The target is a DUF1659 domain-containing protein from Phascolarctobacterium.

Target sequence: MKGAENMTVSKNPTSLKLSMDVENGTNSLGAMQTKSTSVGSVRLDAEAAKCLAVTEAIGELMSHAVVNVYVTEKAELDKAE

Starting antibody Fv, numbered sequentially along each chain: VH: QVQLVQSGAEVKKPGSSVKVSCKASGGTKRINMISWVRQAPGQGLEWMGWIVPVLGMTNYAQKFQGRVIITADESSNTAYMELNSLKSEDTAVYYCAKTPLTLPGEPPDPDGNVINIWGQGTMVTVSS VL: DIVLTQTPLSLPVSLGDQASISCRSSQSLLHSNGNSYLHWYLQKPGQSPKLLIYKASNRASGVPDRFSGSGSGTDFTLKISRVEAEDLGVYFCSQFGLNGTPTFGAGTKLELK

Co-folded model of the target and the binder:
Amino acid sequence: MKGAENMTVSKNPTSLKLSMDVENGTNSLGAMQTKSTSVGSVRLDAEAAKCLAVTEAIGELMSHAVVNVYVTEKAELDKAE
Amino acid sequence: QVQLVQSGAEVKKPGSSVKVSCKASGGTKRINMISWVRQAPGQGLEWMGWIVPVLGMTNYAQKFQGRVIITADESSNTAYMELNSLKSEDTAVYYCAKTPLTLPGEPPDPDGNVINIWGQGTMVTVSS
Amino acid sequence: DIVLTQTPLSLPVSLGDQASISCRSSQSLLHSNGNSYLHWYLQKPGQSPKLLIYKASNRASGVPDRFSGSGSGTDFTLKISRVEAEDLGVYFCSQFGLNGTPTFGAGTKLELK
């Protein structure tokens, strides 16, 4: 039984991307709409606080108000044994 | 006063790659964003992309997406631009330039949201 | 992309002339903060571009007051009240501060008649 339970699967991050939602007008009911906008790719070891600070500073280079900031991780799954 | 010093001129064959360096020296303030801009002989300026060194965060012009890789080494205050699959149309002077980005707690750049400090340029010639 | 169209592409002058260069943007460069994010550069032969005017009308440090910028939104003008020999070269307009991606006009060559 020992060998069968010891299959290890690892998650190996390969990229991190920053994106944000920006204001994008209102719909016919008057609700605020957002649009997802890519900001850029970052190092895997990027600190979340710095990611947020930089993305907000970049938001000031844009003509739209920033609503939310996201980090998306892509990771490879493989058998690490 | 910060200065941007680039690596020397290069002659390349079609299909090869080039990597140009840009070292920041002389300033007391960290450079938060560096752009790469090229100029073909007798032609205008073309933005290729920027990097935010503290995050390694990049944004590329669509024309260069997939061929350009911009990186930075904070320990040496050096940014790099690599352009792959070179063609004769890539013959140009390549500039790095400080692109203002003010983080929370930093004083604003006196010149605002404008590229003000440029490297001396690196001539890259692509010929068979 | 925000396209910047400069006119004229070549501007022959005599020293002491007034010169006027136009830049038109495909989109408004007026930010919600009231500034128009249009900038002017001079590139002399064999040199890197040098900033002259930022945000339409502000002279960069060390730029003589014979240079002035005006305009808002989509139409912008750079004027040189009395052209000197050191003013010869290629003038570029540029936009940055609206969508995170700078673009440049094609340039105007200021040259002696």
């Amino acid at each position: 039984m020992k060998g069968a339970e010891n299959m290890t699967v690892s998650k190996n991050p390969t990229s991190l991307k920053l994106s944000m939602d920006v204001e994008n007008g209102t719909n016919s009911l008057g609700a605020m709409q957002t649009k997802s906008t890519s900001v850029g790719s970052v190092r895997l070891d990027a600190e979340a606080a710095k990611c947020l600070a930089v993305t907000e500073a970049i938001g000031e280079l844009m003509s739209h108000a920033v609503v939310n900031v996201y980090v998306t991780e892509k990771a490879e799954l493989d058998k690490a044994e | 006063q910060v200065q941007l010093v680039q690596s020397g001129a290069e002659v390349k064959k079609p299909g090869s790659s080039v990597k140009v360096s840009c070292k920041a020296s002389g300033g007391t303030k960290r450079i938060n964003m560096i752009s790469w801009v090229r100029q073909a002989p007798g032609q205008g300026l073309e933005w290729m992309g920027w990097i935010v060194p503290v995050l390694g965060m990049t944004n590329y012009a669509q024309k260069f997406q997939g061929r350009v890789i911009i990186t930075a080494d904070e320990s040496s205050n050096t940014a790099y631009m690599e352009l792959n699959s070179l063609k004769s149309e890539d013959t140009a002077v390549y500039y790095c330039a400080k692109t203002p980005l003010t983080l929370p707690g930093e004083p604003p750049d006196p010149d605002g949201n404008v590229i003000n400090i440029w490297g001396q340029g690196t001539m890259v010639t692509v010929s068979s | 992309d925000i396209v910047l169209t400069q006119t004229p592409l070549s501007l022959p002058v005599s020293l002491g002339d007034q010169a006027s260069i136009s830049c038109r943007s495909s989109q408004s460069l007026l930010h919600s903060n009231g500034n128009s994010y249009l900038h002017w550069y001079l590139q002399k032969p064999g040199q890197s571009p040098k900033l002259l005017i930022y945000k339409a009308s502000n002279r960069a440090s060390g730029v003589p007051d014979r240079f002035s910028g005006s305009g808002s939104g989509t139409d912008f003008t750079l004027k040189i009240s009395r052209v000197e020999a050191e003013d010869l070269g290629v003038y570029f307009c540029s936009q940055f501060g609206l969508n995170g991606t700078p673009t440049f006009g094609a340039g105007t060559k200021l040259e002696l008649k």

All structures and binding outcomes here are computed predictions, not measurements.

What does the heavy-chain mutation H:L55Y do to the starting design? Predicted affinity falls sharply. In CDR-H2, H:L55 rests against target V42, K50, C51 and V54, and its backbone hydrogen bonds to that of target R43. The tyrosine variant cannot be placed reliably on the target, so there are no new contacts to explain the loss. The starting design remains the parent, the best design so far and the basis for the next round.

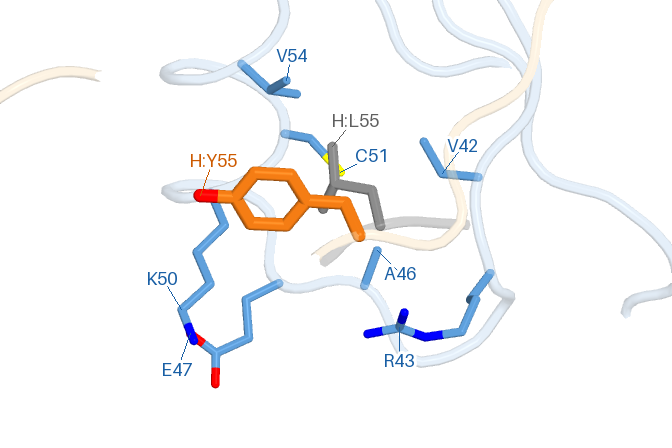
H:L55Y near target V42, K50, C51 and V54, with the old side chain in gray, the new one in orange and target residues in blue. These views use one predicted model apiece and draw its polar contacts as dashes; only those that persist from model to model count as bonds in the text.

How does H:L101S fare in CDR-H3? It is predicted to be strongly deleterious and is dropped. The leucine lies against the target's helical residues A57 and I58, whereas the serine variant yields no dependable bound structure. A small polar side chain may be unable to cover this nonpolar patch.

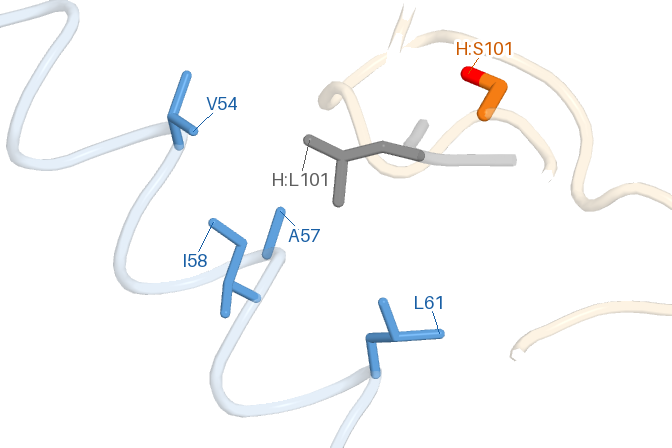
H:L101S beside target V54, A57, I58 and L61.

What about a larger residue there, H:L101Y? This is computed to be unfavorable, and the parent stays. Tyrosine still meets target A57 and I58, but H:V52 and H:L103 lose touch with target V54. H:I31 picks up that valine, and light-chain L:S32 gains a hydrogen bond to the target S63 backbone. The ring seems to fit only by disturbing its neighbors.

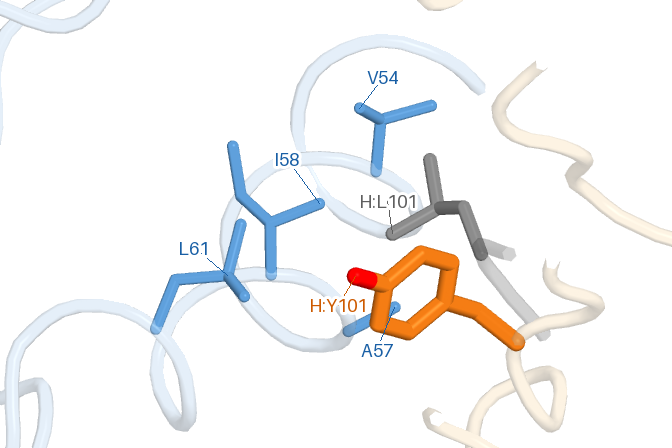
H:L101Y with target V54, A57, I58 and L61.

What happens with L:N99I in CDR-L3? Predicted affinity rises greatly, and this design becomes the parent. The asparagine's contact is a hydrogen bond between its backbone and that of target L61. Isoleucine instead settles against target V39, I58 and M62, and burying this nonpolar surface plausibly drives the gain. The surroundings shift too: L:L98 gives up its backbone bonds to target L61 and S63, H:W50 reaches target V39, H:N59 hydrogen bonds to that valine's backbone, and L:H31 meets target H64.

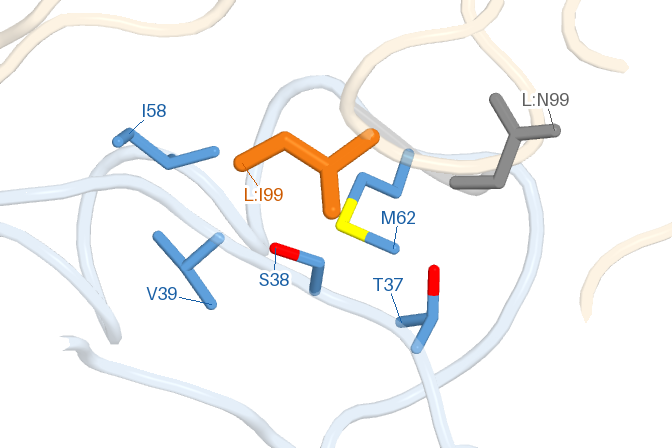
L:N99I near target V39, I58 and M62, with the old binder superimposed on the new pose.

How does H:L55Y behave in this parent? It is predicted to be deleterious and is not kept. Tyrosine holds on to target K50 and V54 but loses the leucine's contacts with target V42 and C51, along with the backbone bond to target R43. Next door, H:V54 parts from target K50. The ring is probably too bulky to sit where leucine does.

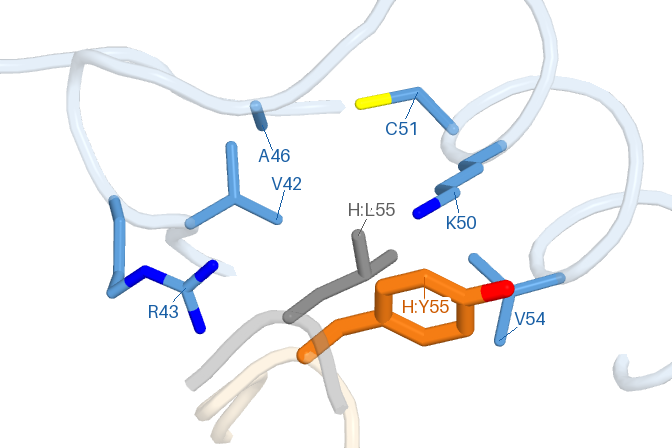
H:L55Y among target V42, R43, K50, C51 and V54.

Does adding a negative charge with L:L98D matter? The mutation is predicted to be neutral, so the parent is unchanged. Leucine only grazes target V22, K35 and M62, while aspartate lies against target H64 and hydrogen bonds to it. The new bond may just repay the cost of drawing a charged group away from water.

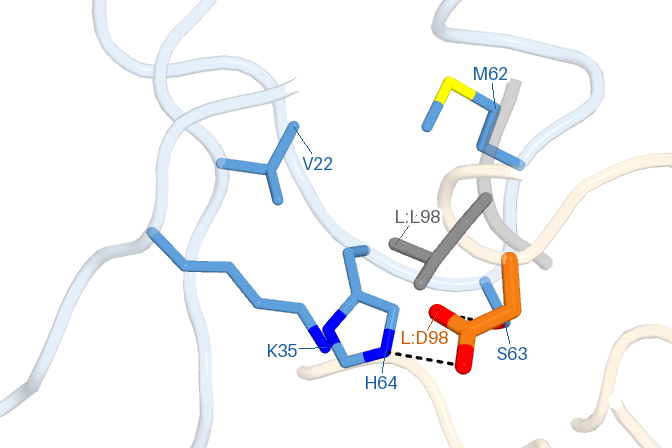
L:L98D near target V22, K35, M62 and H64.

And an aromatic ring at the same position, L:L98F? Predicted affinity holds about level, and leucine stays. Phenylalanine replaces the glancing contacts with fuller ones to target K35 and H64. That this brings no benefit suggests a peripheral position where the side chain counts for little.

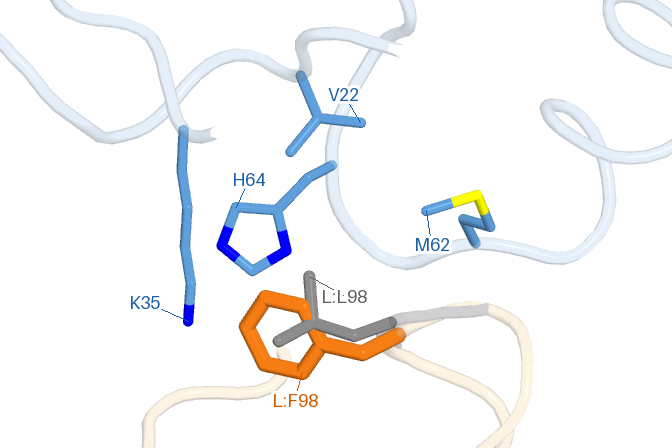
L:L98F beside target V22, K35, M62 and H64.

What is the effect of H:L55K? It is computed to be highly unfavorable and is discarded. Of the leucine's partners, lysine keeps only target K50, bringing like charges together. H:V54 also loses target K50, and new contacts from H:M33, H:L101 and H:L103 to the target helix do not compensate. Repulsion probably adds to the cost of lost nonpolar contact and the missing backbone bond to target R43.

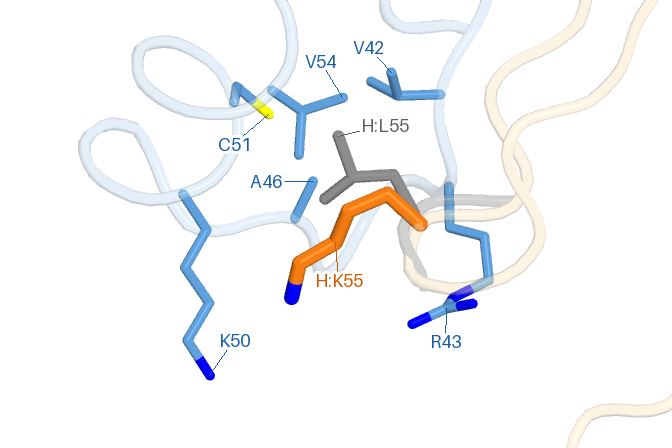
H:L55K with target V42, R43, K50, C51 and V54.

What follows from putting a large side chain on the adjacent glycine, H:G56W? The predicted effect is neutral, and glycine is retained. Where glycine only brushes target S41, V42 and R43, tryptophan leans on the arginine. L:F96 also gains contact with target M62, and L:L98 with target V22. There appears to be room for bulk here, but the added contacts earn no evident reward.

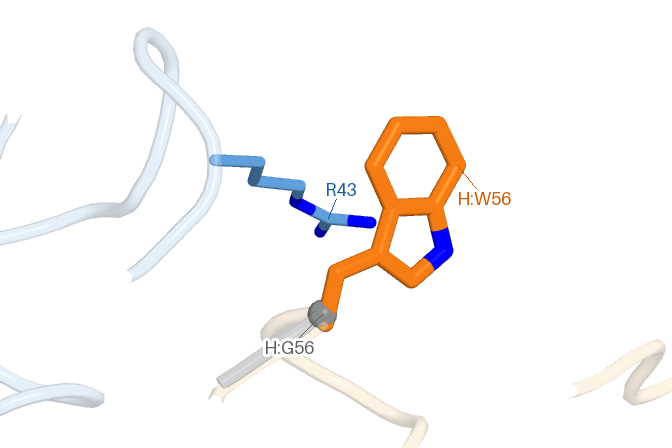
H:G56W next to target R43.

How does the design respond to H:L101P? Predicted affinity falls, so the parent stands. Proline touches target A57 and I58 just as leucine does, while H:M57 gains target S41 and H:V54 loses target K50. These contacts do not explain the result well. Proline may constrain the loop or cover the helix less fully.

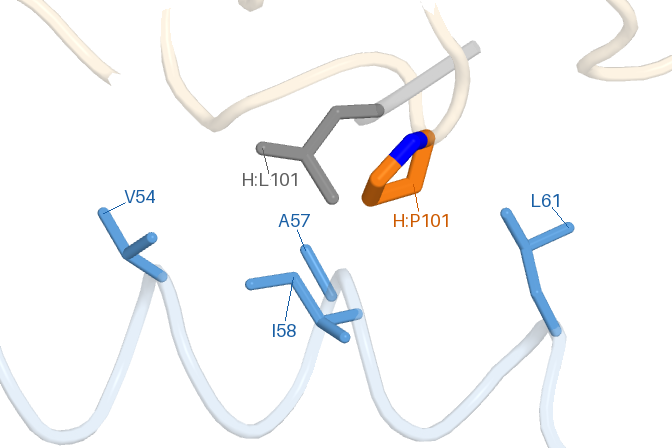
H:L101P near target V54, A57, I58 and L61.

What does H:P104R do, farther along CDR-H3? It is predicted to be beneficial and is carried forward in a new parent. Proline's contact with target A53 gives way to a salt bridge between arginine and target E56. Along the same helix, H:M33 now meets target I58, H:L101 meets target L61 and H:L103 takes over target A53. CDR-H2 loosens, with H:V52, H:V54 and H:M57 losing target V54, K50 and V39, respectively. The charge pair is a likely source of the gain, though removing proline may also help the loop settle.

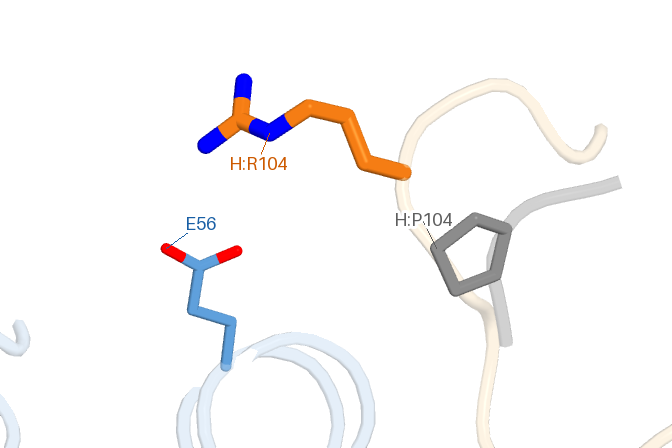
H:P104R and target E56, with the old binder superimposed on the new pose.

Does L:L98S make a difference in this setting? It is computed to be neutral and is not adopted. In the current parent, leucine lies against target M20 and M62 and makes a backbone hydrogen bond to target T37. Serine merely skims target M62, S63 and H64, while the H:P53 backbone gains a bond to target R43. Even these closer leucine contacts seem dispensable.

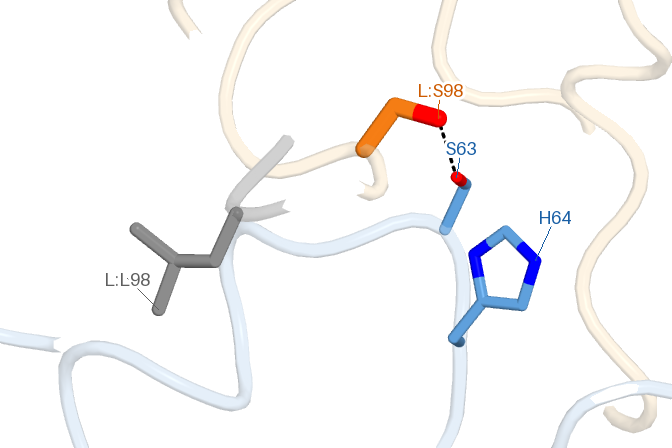
L:L98S near target S63 and H64, with the old binder overlaid on the new pose.

What about L:L98D on the same parent? Predicted affinity is essentially unchanged, and leucine remains. Aspartate trades the leucine's contacts for a salt bridge to target K35, and the H:P53 backbone again bonds to target R43. A salt bridge need not be a net gain, perhaps because it must offset both lost packing and lost hydration.

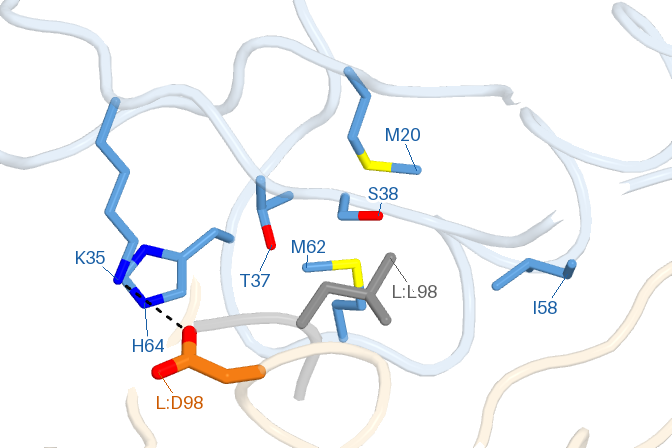
L:L98D among target M20, K35, T37 and M62.

What comes of restoring asparagine with L:I99N? The reversal is computed to be unfavorable, so isoleucine stays. In this parent, isoleucine touches target V22 and H64, while asparagine returns to its backbone bond with target L61. H:W50, H:T99 and H:L101 lose target V39, L61 and A57, respectively. Gains elsewhere, including a hydrogen bond from H:N113 to target E60, do not make up for this. Since isoleucine is preferred in both comparisons despite having different partners, it may act partly through how the whole antibody sits.

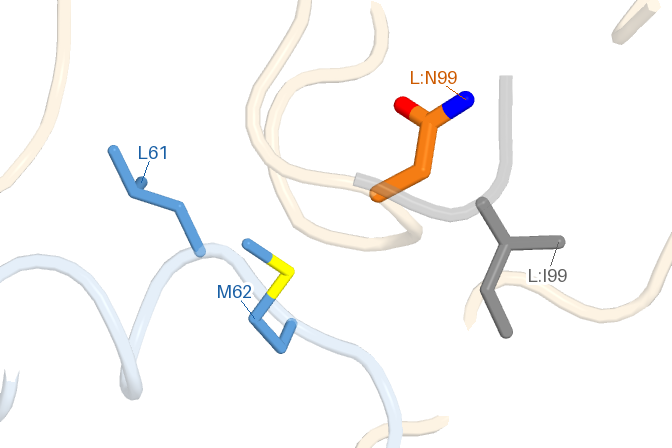
L:I99N beside target L61 and M62, with the old binder overlaid on the new pose.

How does an uncharged polar side chain do in H:L55Q? Predicted affinity drops, and the mutation is set aside. Glutamine preserves the backbone bond to target R43 and the contacts with target K50 and V54, but misses target C51. Tyrosine and lysine also lack that contact where they can be modelled, suggesting that leucine's branched, nonpolar shape matters for reaching it.

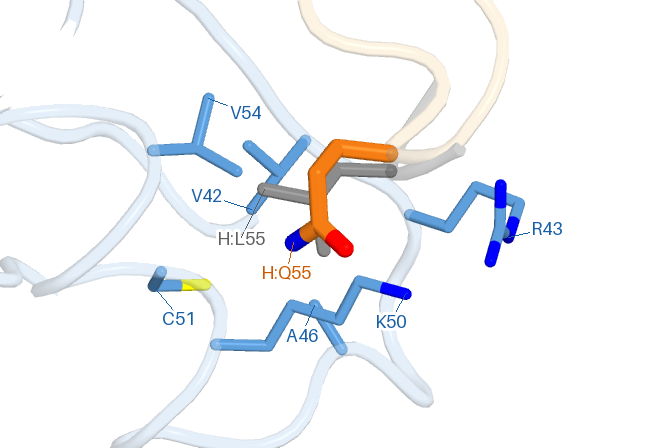
H:L55Q with target R43, K50, C51 and V54.

What happens when H:V52G removes a side chain from CDR-H2? The result is predicted to be severely deleterious, and valine is kept. Valine makes only faint contact with target V54 and I58. Glycine makes no consistent contact, and H:L55 gains target V42. Such small changes do not account for so large a loss, but valine may brace the loop, which glycine would leave more flexible.

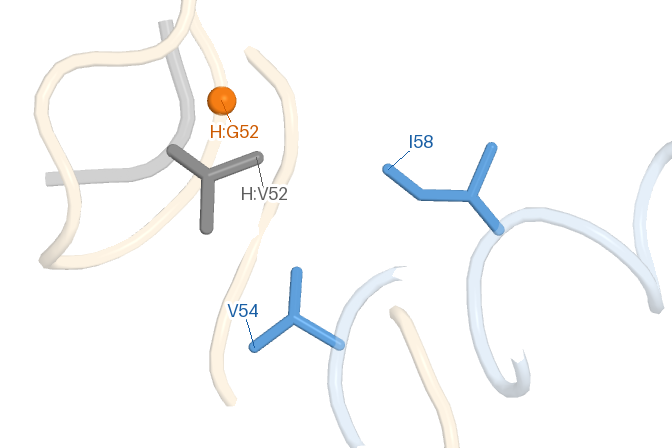
H:V52G near target V54 and I58.

Does the slightly longer side chain of H:V54I change anything? This round is predicted to be neutral, leaving the parent in place. Both residues hydrogen bond to target R43 through their backbone, which may be why the extra carbon matters little. H:V52 gains contact with target V54, and L:L98 with target K35, without clear benefit.

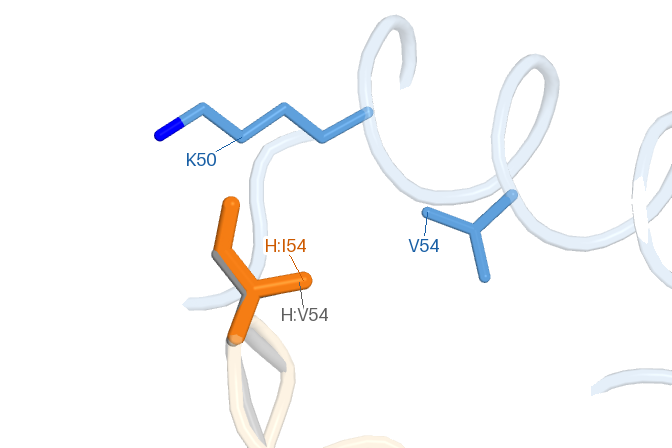
H:V54I beside target K50 and V54.

The best design overall is H:P104R/L:N99I. Its predicted binding is far better than that of the starting design, and its interface is modelled with confidence.

Final sequence: VH: QVQLVQSGAEVKKPGSSVKVSCKASGGTKRINMISWVRQAPGQGLEWMGWIVPVLGMTNYAQKFQGRVIITADESSNTAYMELNSLKSEDTAVYYCAKTPLTLRGEPPDPDGNVINIWGQGTMVTVSS VL: DIVLTQTPLSLPVSLGDQASISCRSSQSLLHSNGNSYLHWYLQKPGQSPKLLIYKASNRASGVPDRFSGSGSGTDFTLKISRVEAEDLGVYFCSQFGLIGTPTFGAGTKLELK

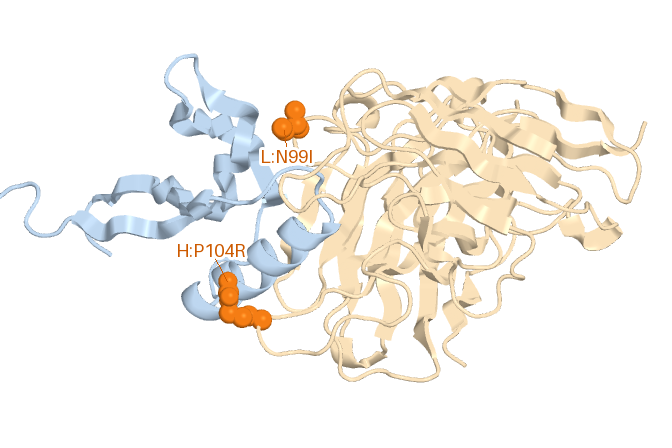
The whole final complex, with the target in pale blue, the binder in pale orange and the side chains of H:P104R/L:N99I as orange spheres.

The predictions favor a binder that covers the nonpolar face of the target helix, around V54, A57, I58 and L61, while hydrogen bonding to the neighboring stretch at target V39, S41 and R43. H:M33, H:W50, H:L101, H:L103 and L:F96 supply much of the cover. H:N59 and the backbones of H:V54, H:L55 and H:T58 supply the bonds.

Among the positions varied, the model prefers branched aliphatic side chains at H:L55, H:L101 and L:I99, and a positive charge at H:R104 within reach of target E56. H:V52 is worth keeping despite its slight contact. L:L98 accepts small, acidic and aromatic replacements, and H:G56 and H:V54 accept the larger residues tried, all without predicted gain. The changes the predictions disfavor are aromatic or polar residues in place of H:L55, notably a positive charge beside target K50; serine, tyrosine or proline in place of H:L101; asparagine in place of L:I99; and glycine in place of H:V52.